# Reading a nanobody interface on proteasome assembly chaperone 3

A leucine on one of the target's helices lies beneath the nanobody's CDR3 loop, and it makes a good landmark. The target is proteasome assembly chaperone 3 from Auxenochlorella protothecoides. All structures and binding outcomes here come from computation, and none has been measured.

Target sequence: MGDGPESFPVRSRSLKISIQSEPADVFVSRYTDRVLVVISQLASFGTVLSTQREQVLGRGSTFKVDTLLGDRANPMPELCARQLAQSAADAGCDLPLLICLGLRPSAATLAGMRELLDAVAQHNIW

Starting nanobody: EVQLVESGGGLVQAGGSLRLSCAASGRILRSYDMGWFRQAPGKERTFVARIRSSDGSTYYADSVKGRFTISRDNAKNTVYLQMNSLKPEDTAIYYCAAVAQYGDRLIVFYWGQGTQVTVSS

Predicted starting complex, target first:
């Protein structure tokens, strides 16, 4: 939700989606140097990740994903972050992302990630 | 909902060619790497080819390098596998897949239904 005419923030959006039959709140806010993405089913930050495009000499481009907070042993959050970055780029947004995933255990699965990614694409949150 | 539908399979003689198509639905599909896998009778499903979503780079199993070519038409949301110089060993059900790489593993998000390719001697 943006402020009135004297607001500094860039475009932001809020919406509610469903992941594995549980509601999730989605908040996206674009800043000059990055986009903040919050996807929350719980009242916690959960896993916090950053992404940015990285050109690898002789191997093309890819997205570097860093887990800033949370369990690095679970591959699903990093996989999700990479796919979110690719989805943003496909929609014309190539800014780094800062991603907060406060997901229930059922959503931190391949099935949950599919639903999350499908919903993000359908709503074109970028 | 994402759906992957393969077509173009059939019976072909050794040395022949065949082109497989994978029509994809859903807006998100361009965000995935796309790949082809195959399953020979009595064997496990194995990797054949992959095209990366971020830059279009391609990767092939050693057994098909130089003979098979994966390509992608984003406007048609379709992935192709051109198979040349076919051998009886290429006989298998071929599956289209939407995948993502994590480390040195491919994680499969969606599988297609499969299309039969039979290469006769």
């Amino acid at each position: 939700m943006g402020d009135g005419p004297e607001s500094f923030p860039v475009r932001s959006r809020s919406l509610k989606i469903s992941i594995q039959s549980e509601p999730a709140d989605v908040f996206v806010s674009r800043y000059t140097d990055r986009v903040l993405v919050v996807i929350s089913q719980l009242a916690s930050f959960g896993t916090v990740l950053s992404t940015q495009r990285e050109q690898v000499l002789g191997r093309g481009s890819t997205f570097k994903v860093d887990t800033l907070l949370g369990d690095r042993a679970n591959p699903m959050p990093e996989l999700c972050a990479r796919q979110l970055a690719q989805s943003a780029a496909d929609a014309g947004c190539d800014l780094p992302l800062l991603i907060c995933l406060g997901l229930r255990p059922s959503a931190a699965t391949l099935a949950g990630m599919r639903e999350l990614l499908d919903a993000v694409a359908q709503h074109n949150i970028w | 909902e994402v759906q992957l539908v393969e077509s173009g399979g059939g019976l072909v003689q050794a040395g022949g060619s065949l082109r497989l198509s994978c029509a994809a639905s859903g807006r998100i599909l361009r965000s995935y790497d796309m790949g082809w896998f195959r399953q020979a009778p009595g064997k496990e499903r194995t990797f054949v080819a992959r095209i990366r979503s971020s830059d279009g780079s391609t990767y092939y199993a050693d057994s098909v390098k130089g003979r098979f070519t994966i390509s992608r038409d984003n406007a048609k949301n379709t992935v192709y596998l051109q198979m040349n110089s076919l051998k009886p060993e290429d006989t298998a059900i071929y599956y289209c897949a939407a995948v993502a790489q994590y480390g040195d593993r491919l994680i499969v998000f969606y599988w297609g239904q499969g299309t039969q390719v039979t290469v006769s001697s």

Numbering runs sequentially along each chain, without an antibody scheme. The landmark is the target's Leu79, touched by the binder's Ile107 and Phe109. Nearby, CDR1 meets the target's Gln83, Ser87 and Asp90, while CDR2 hydrogen-bonds to the backbone of the target's Arg59 and Ser61. Mutations are always in the binder, and each mutant is compared with the parent sequence, meaning the best design so far.

## CDR3 and the hydrophobic patch

The Ile107 to Glu mutant is predicted to lose much of its affinity. Isoleucine rests against the target's Leu79, whereas with glutamate no reliable complex emerges. The likely reason is that a carboxylate gives up water here and finds only hydrocarbon in return. The parent sequence stays.

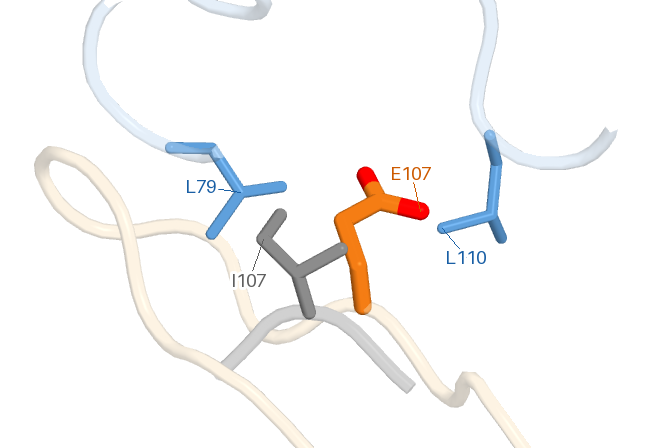
Ile107 to Glu near the target's Leu79 and Leu110, with the old side chain gray, the new one orange and target residues blue. Only one of the repeated predictions is pictured each time, with dashes for its possible hydrogen bonds; the text counts only contacts that most of the models share.

The next mutant combines Tyr32 to Glu, Tyr102 to Arg, Phe109 to Asp and Tyr110 to Glu. The predicted verdict is strongly destabilizing for binding. In the parent sequence, Phe109 nestles among the target's Leu79, Leu110, Met113, Arg114 and Leu117. Tyr110 lies on the target's Arg114 and hydrogen-bonds to Asp118, Tyr102 covers the target's Pro75, and Tyr32 is peripheral. Trading these rings for charges probably spoils the hydrophobic fit, though no single mutation can be blamed.

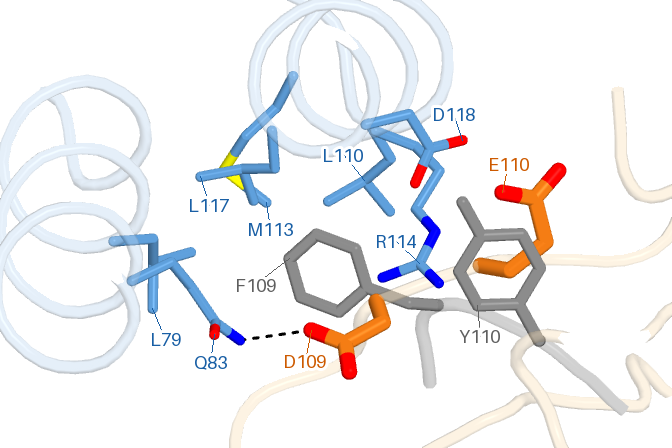
Phe109 to Asp and Tyr110 to Glu, with target residues including Leu79, Met113, Arg114 and Asp118.

## CDR1 and CDR2 along the Gln83 helix

The binder now receives Ser31 to Ile and Arg52 to Ser. The predicted outcome is an improvement, and this becomes the parent sequence. Position 31 keeps its backbone hydrogen bond to the target's Gln83 but leaves Ser87. Position 52 gives up its bond to the backbone of the target's Arg59, and the binder's Ala100 settles against the target's Gln83. These contacts do not readily explain the gain.

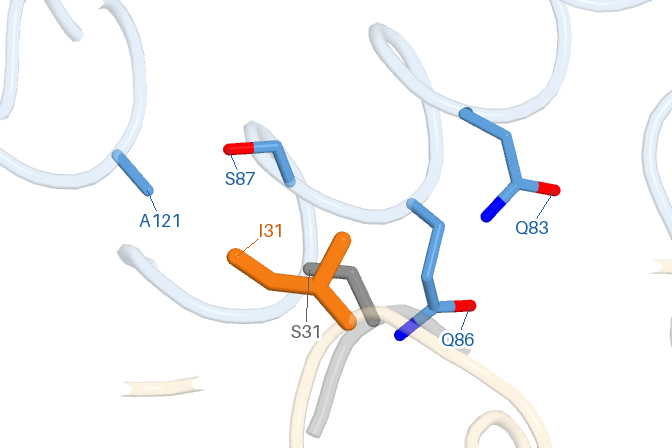
Ser31 to Ile, with the target's Gln83, Gln86, Ser87 and Ala121.

The Ser53 to Arg mutant is expected to gain affinity, and it is carried forward. Serine only grazes the target's Gln86, but arginine is long enough to lie along it and form a salt bridge with Asp90. CDR1 rearranges as well: the binder's Arg27 switches its salt bridge from the target's Asp90 to Asp118, Arg30 eases off that first aspartate, and Ile31 meets the target's Leu117. Giving each aspartate its own arginine plausibly accounts for the gain.

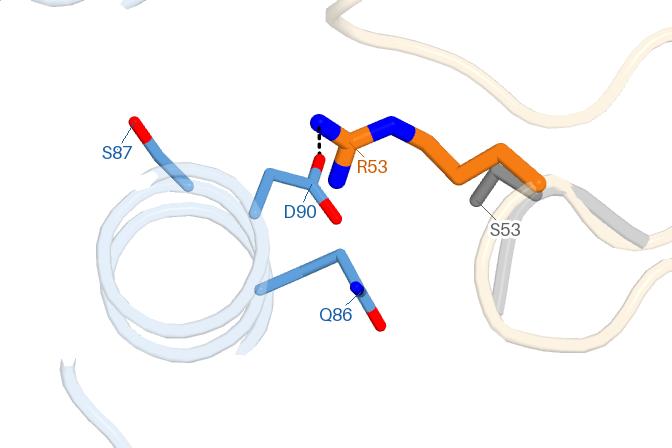
Ser53 to Arg beside the target's Gln86, Ser87 and Asp90.

Next come Ile31 to Asp, Arg50 to Gln, Gln101 to Ser and Tyr102 to Ile. Together they are computed to be severely destabilizing, and no dependable pose is found. In the parent sequence, Ile31 touches the target's Leu117 and Ala121, a poor setting for a charge. Gln101 contacts the target's Arg59 and Arg82, Tyr102 covers the target's Pro75, and Arg50 has no lasting partner. The aspartate is a reasonable suspect, but it is not tested alone.

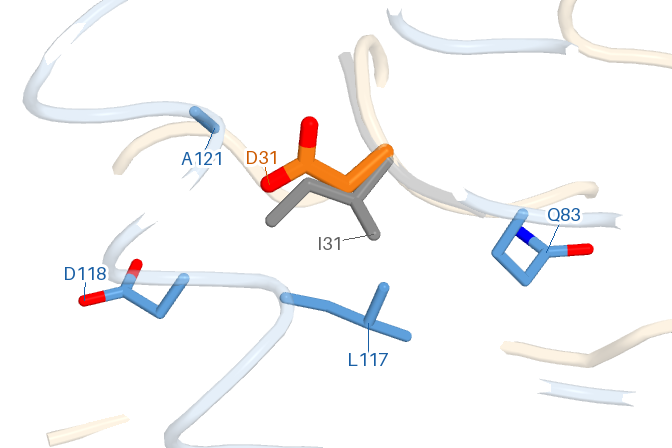
Ile31 to Asp, with the mutant laid onto the earlier design's pose near the target's Gln83, Leu117, Asp118 and Ala121.

With Arg30 to Lys and Asp55 to Arg, the predicted outcome is essentially no change, so the parent sequence stands. Both original residues only brush the target. Lys30 finds no steady partner, and Arg55 sits near a like charge. The binder's Ser54 gains a hydrogen bond to the target's Gln86 while the binder's Tyr59 loses one, which may even out.

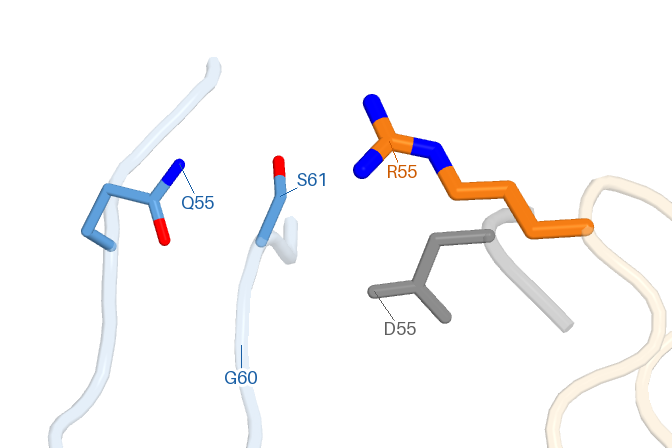
Asp55 to Arg near the target's Gln55, Gly60 and Ser61.

## The loops around Leu79

The mutant carrying Gln101 to Glu, Tyr102 to Asn, Leu106 to Trp and Phe109 to Met is predicted to gain affinity, and all four mutations enter the parent sequence. Where tyrosine rested on the target's Pro75, Asn102 hydrogen-bonds to the backbone of Pro75 and Leu79 and also leans on that leucine. Flexible, nonpolar Met109 takes over the patch formed by the target's Leu79, Leu110 and Met113, keeping the backbone bond to Arg114. Glu101 makes only glancing contacts, Trp106 has no steady ones, and Ile107 loosens. The new hydrogen bonds are an attractive explanation, but the credit belongs to the group.

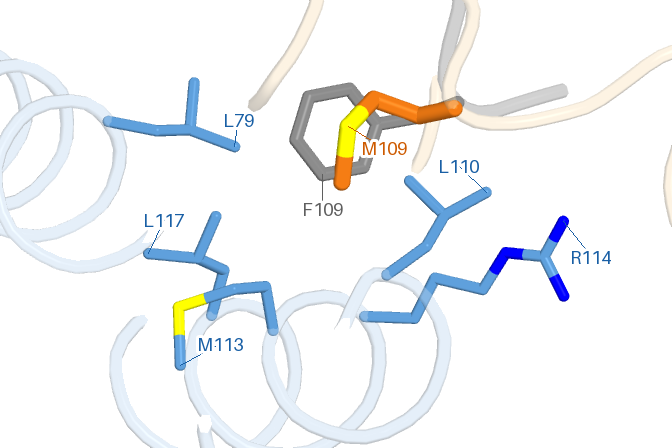
Phe109 to Met among the target's Leu79, Leu110, Met113, Arg114 and Leu117.

Now take Arg30 to Ser, Arg53 to Thr, Asn102 to Tyr and Met109 to Phe. The modelled verdict is strongly destabilizing. Ser30 lacks the arginine's bond to the backbone of the target's Ala121. Thr53 still touches the target's Gln86 but cannot form a salt bridge with Asp90, and Tyr102 returns to the target's Pro75 without asparagine's hydrogen bonds. The binder's Arg27 also loses its salt bridge. Phe109 makes the same contacts as methionine, so the polar losses seem the likelier cause.

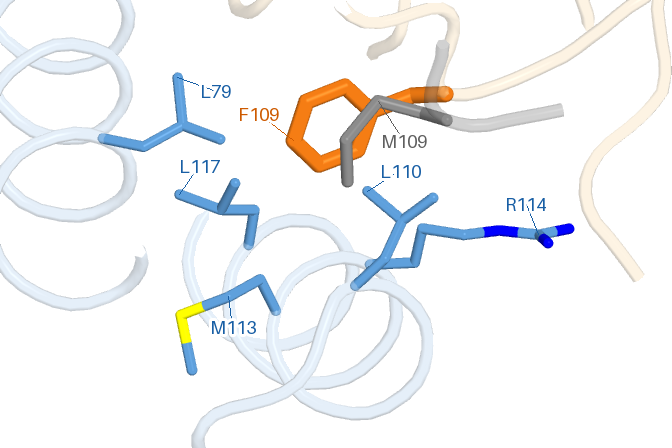
Met109 to Phe, with the target's Leu79, Leu110, Met113, Arg114 and Leu117.

Another mutant brings together Tyr32 to Gln, Arg53 to Tyr, Glu101 to Met and Ile107 to Leu. The predicted outcome is a steep decline, with no convincing complex. In the parent sequence, Tyr32 lies on the target's Leu117 and Arg53 pairs with the target's Asp90, while positions 101 and 107 make only light contact. Removing both the ring and the charge may be too much, but there is no pose to confirm this.

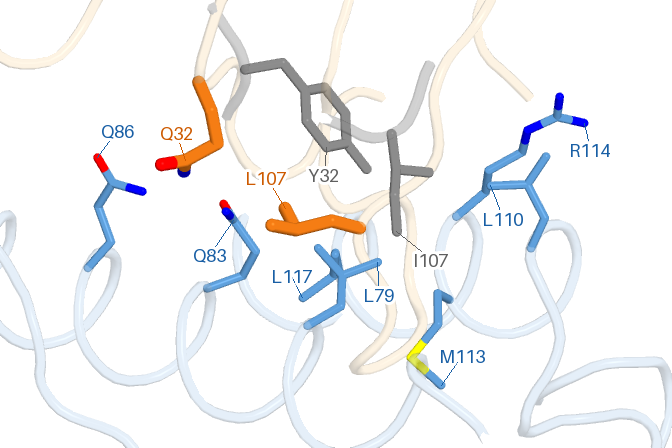
Ile107 to Leu and Tyr32 to Gln, with the mutant laid onto the earlier design's pose near target residues including Leu79, Gln83 and Leu117.

The mutant with Arg53 to Tyr, Ser54 to Arg, Ala100 to Leu and Tyr110 to Phe is expected to lose affinity. Tyr53 replaces the salt bridge to the target's Asp90 with a hydrogen bond. Arg54 reaches the target's Gln86, Leu100 presses on the target's Leu79 and Gln83, and Phe110 stays on the target's Arg114. However, the binder's Asn102 loses its bonds to the target backbone. The extra packing apparently fails to repay the polar losses.

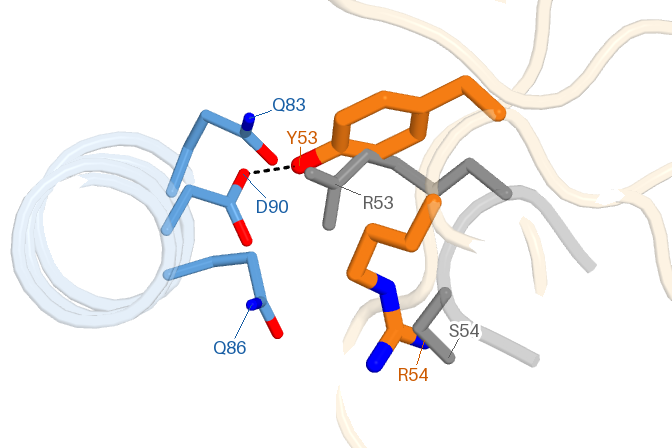
Arg53 to Tyr and Ser54 to Arg near the target's Gln83, Gln86 and Asp90.

For Asn102 to Ile with Tyr110 to Asn, the computed verdict is heavily destabilizing, and no pose can be trusted. An isoleucine side chain cannot hydrogen-bond to the backbone of the target's Pro75 or Leu79, and asparagine lacks the broad ring that covered the target's Arg114. Either loss could matter.

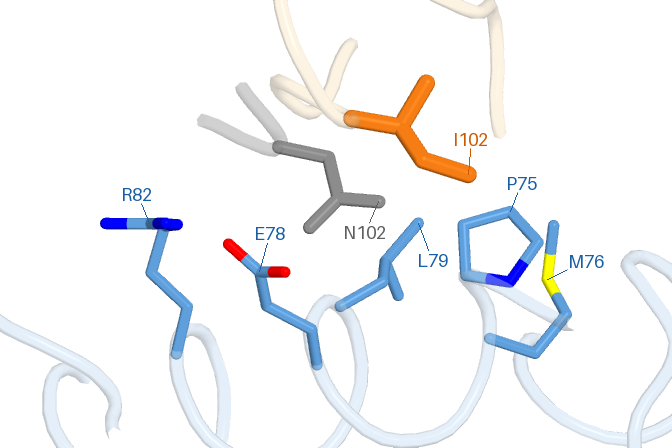
Asn102 to Ile, with the target's Pro75, Met76, Glu78, Leu79 and Arg82.

## Between Asp90 and Asp118

The binder next takes Arg27 to Lys, Ile31 to Leu, Gly103 to Lys and Tyr110 to Trp. The predicted outcome is a decline, and the pose moves. Lys27 hydrogen-bonds to the target's Asn124 in place of arginine's salt bridge to Asp118, and Leu31 leaves the target's Ala121 for Gln86 and Asp90. Trp110 remains on the target's Arg114. Lys103 gains a salt bridge with the target's Glu78, but the binder's Arg53 loses its own. Even conservative mutations may reseat a loop.

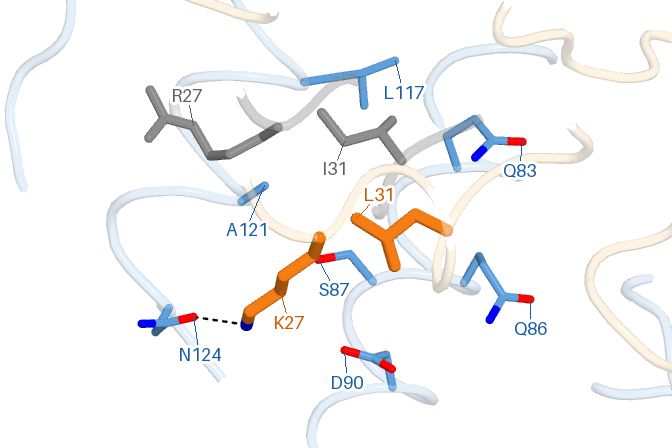
Ile31 to Leu and Arg27 to Lys, with target residues including Gln86, Asp90, Ala121 and Asn124.

The Tyr110 to Phe mutant is predicted to lose a great deal of affinity. The ring moves from the target's Arg114 to Asp118, and the binder shifts, with Arg27 abandoning the target's Asp118, Ala121 and Gln122 for Asp90. Only a hydroxyl has been removed. It bonded to the target's Asp118 in the starting design and may help position the ring, although that bond is not evident in the current parent sequence. The same mutation cost less in the earlier combination, so context seems to matter.

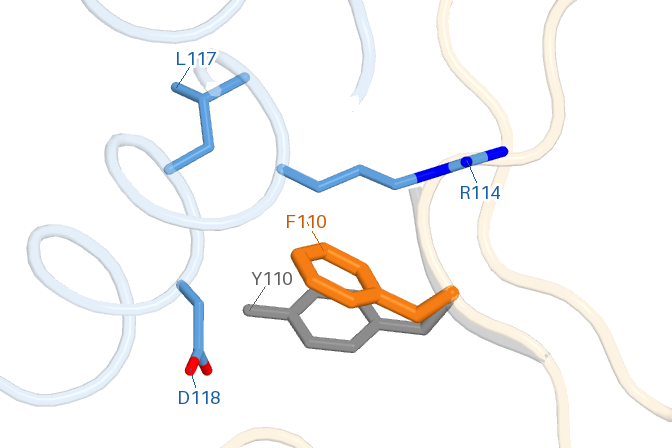
Tyr110 to Phe, with the old binder laid onto the new pose beside the target's Arg114, Leu117 and Asp118.

The pair Arg53 to Gly and Glu101 to Asp is modelled as strongly destabilizing. Asp101 gains a backbone hydrogen bond to the target's Arg82, but glycine has no side chain to offer the target's Gln86 or Asp90. The pose shifts, and the binder's Arg27 and Arg30 both turn to that aspartate. This suggests that Arg53, by occupying it, helps keep CDR1 in place.

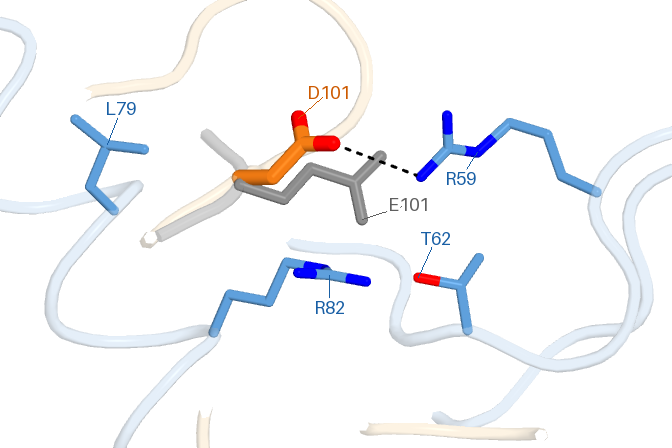
Glu101 to Asp near the target's Arg59, Thr62, Leu79 and Arg82.

A single mutation follows, Ile31 to Val, and the predicted outcome is a decline. Isoleucine sits against the target's Ala121, which valine, one carbon shorter, scarcely reaches. The binder's Tyr32 also loses its hold on the target's Leu117. Position 31 seems to need isoleucine's reach.

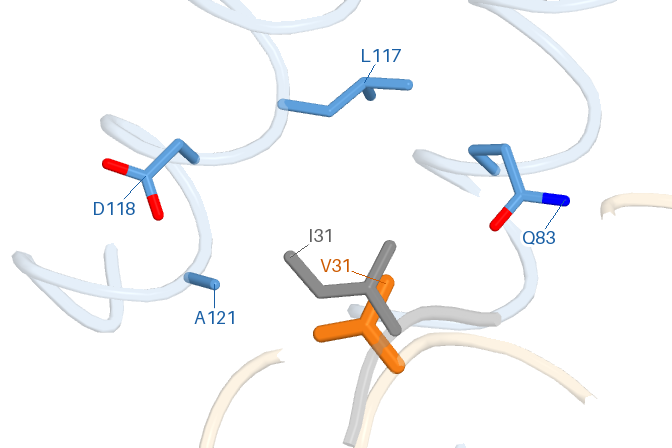
Ile31 to Val, with the target's Gln83, Leu117, Asp118 and Ala121.

The mutant with Arg27 to His, Arg53 to Trp, Glu101 to Asp and Tyr110 to Arg is expected to lose affinity sharply. His27 and Trp53 still find packing partners, but neither keeps its arginine's salt bridge, and Asp101 stays marginal. Arg110 pairs with the target's Asp118 at the price of sitting beside the target's like-charged Arg114. In the shifted pose, the binder's Asn102 loses its hydrogen bonds and Met109 leaves the target's Leu79, so the damage appears widespread.

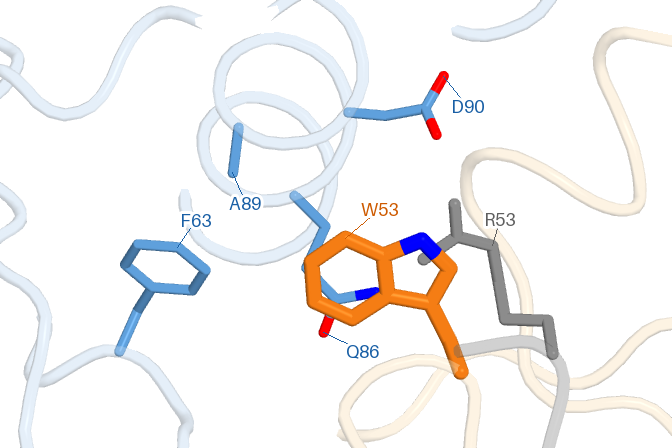
Arg53 to Trp among the target's Phe63, Gln86, Ala89 and Asp90.

## The flanks of the site

For Arg30 to Gly with Asn102 to Ile, the predicted verdict is strongly destabilizing. Ile102 packs against the target's Pro75 and Leu79 without bonding to their backbone. Gly30 loses the arginine's bond to the target's Ala121, and the binder's Arg27 lets go of the target's Asp118. Nonpolar contact seems a poor substitute at position 102, though the glycine may share the blame.

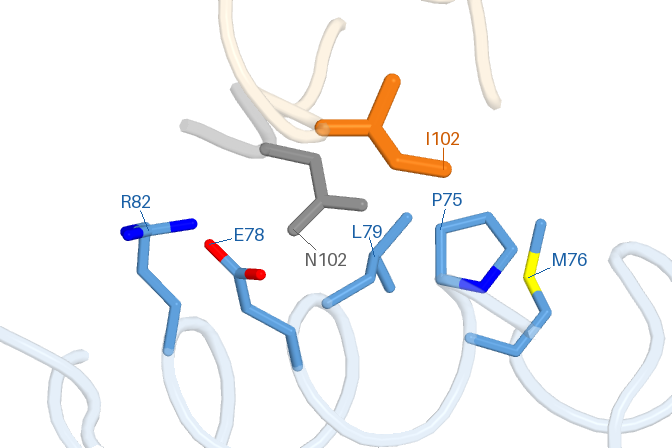
Asn102 to Ile beside the target's Pro75, Glu78, Leu79 and Arg82.

The binder undergoes the mutation Ser54 to Asp. The computed outcome is no real change, and the parent sequence is retained. Serine merely skims the target's Gln86, and aspartate brings a negative charge near the target's Asp90. Water may soften that repulsion at the edge of the site.

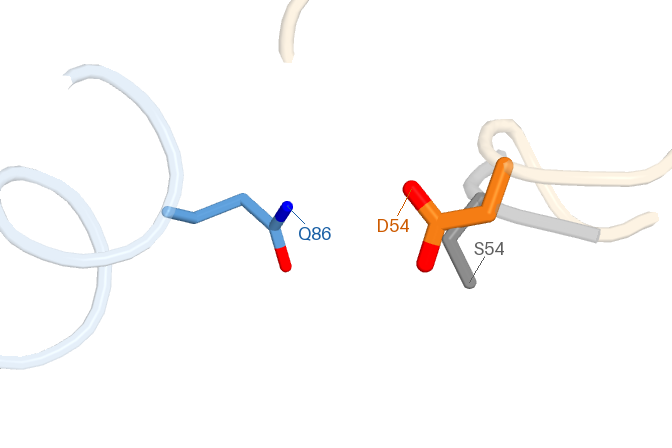
Ser54 to Asp next to the target's Gln86.

## What the target asks of a binder

The best design carries Ser31 to Ile, Arg52 to Ser, Ser53 to Arg, Gln101 to Glu, Tyr102 to Asn, Leu106 to Trp and Phe109 to Met. It is predicted to bind far better than the start, with a confidently modelled interface.

Final nanobody: EVQLVESGGGLVQAGGSLRLSCAASGRILRIYDMGWFRQAPGKERTFVARISRSDGSTYYADSVKGRFTISRDNAKNTVYLQMNSLKPEDTAIYYCAAVAENGDRWIVMYWGQGTQVTVSS

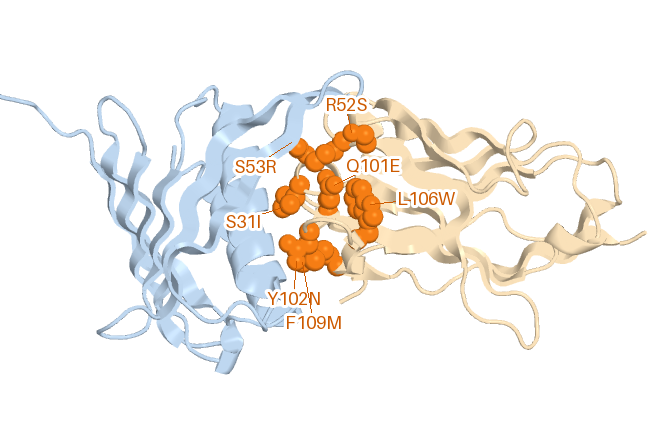
The final complex, with the target pale blue, the binder pale orange and side chains that differ from the start as orange spheres.

The predictions favor a nonpolar residue at binder position 109, methionine or phenylalanine, against the target's Leu79, Leu110 and Met113. On either side of it, they favor Asn102 bonding to the backbone of the target's Pro75 and Leu79, and Tyr110 lying on the target's Arg114. In CDR1, Ile31 and Tyr32 cover the target's Ala121 and Leu117, while Arg30 bonds to the backbone of that alanine. The acidic flanks each take an arginine, with binder Arg53 at the target's Asp90 and binder Arg27 at the target's Asp118. Only positions 31, 53, 107 and 110 have single mutants showing that they matter, so the other preferences rest on contacts and combined mutations.

Binder positions 54 and 55 appear tolerant. The predictions argue against acidic residues facing the hydrophobic patch, shortening Ile31, removing the hydroxyl of Tyr110, and trading the binder's salt bridges or its bonds to the target backbone for extra bulk.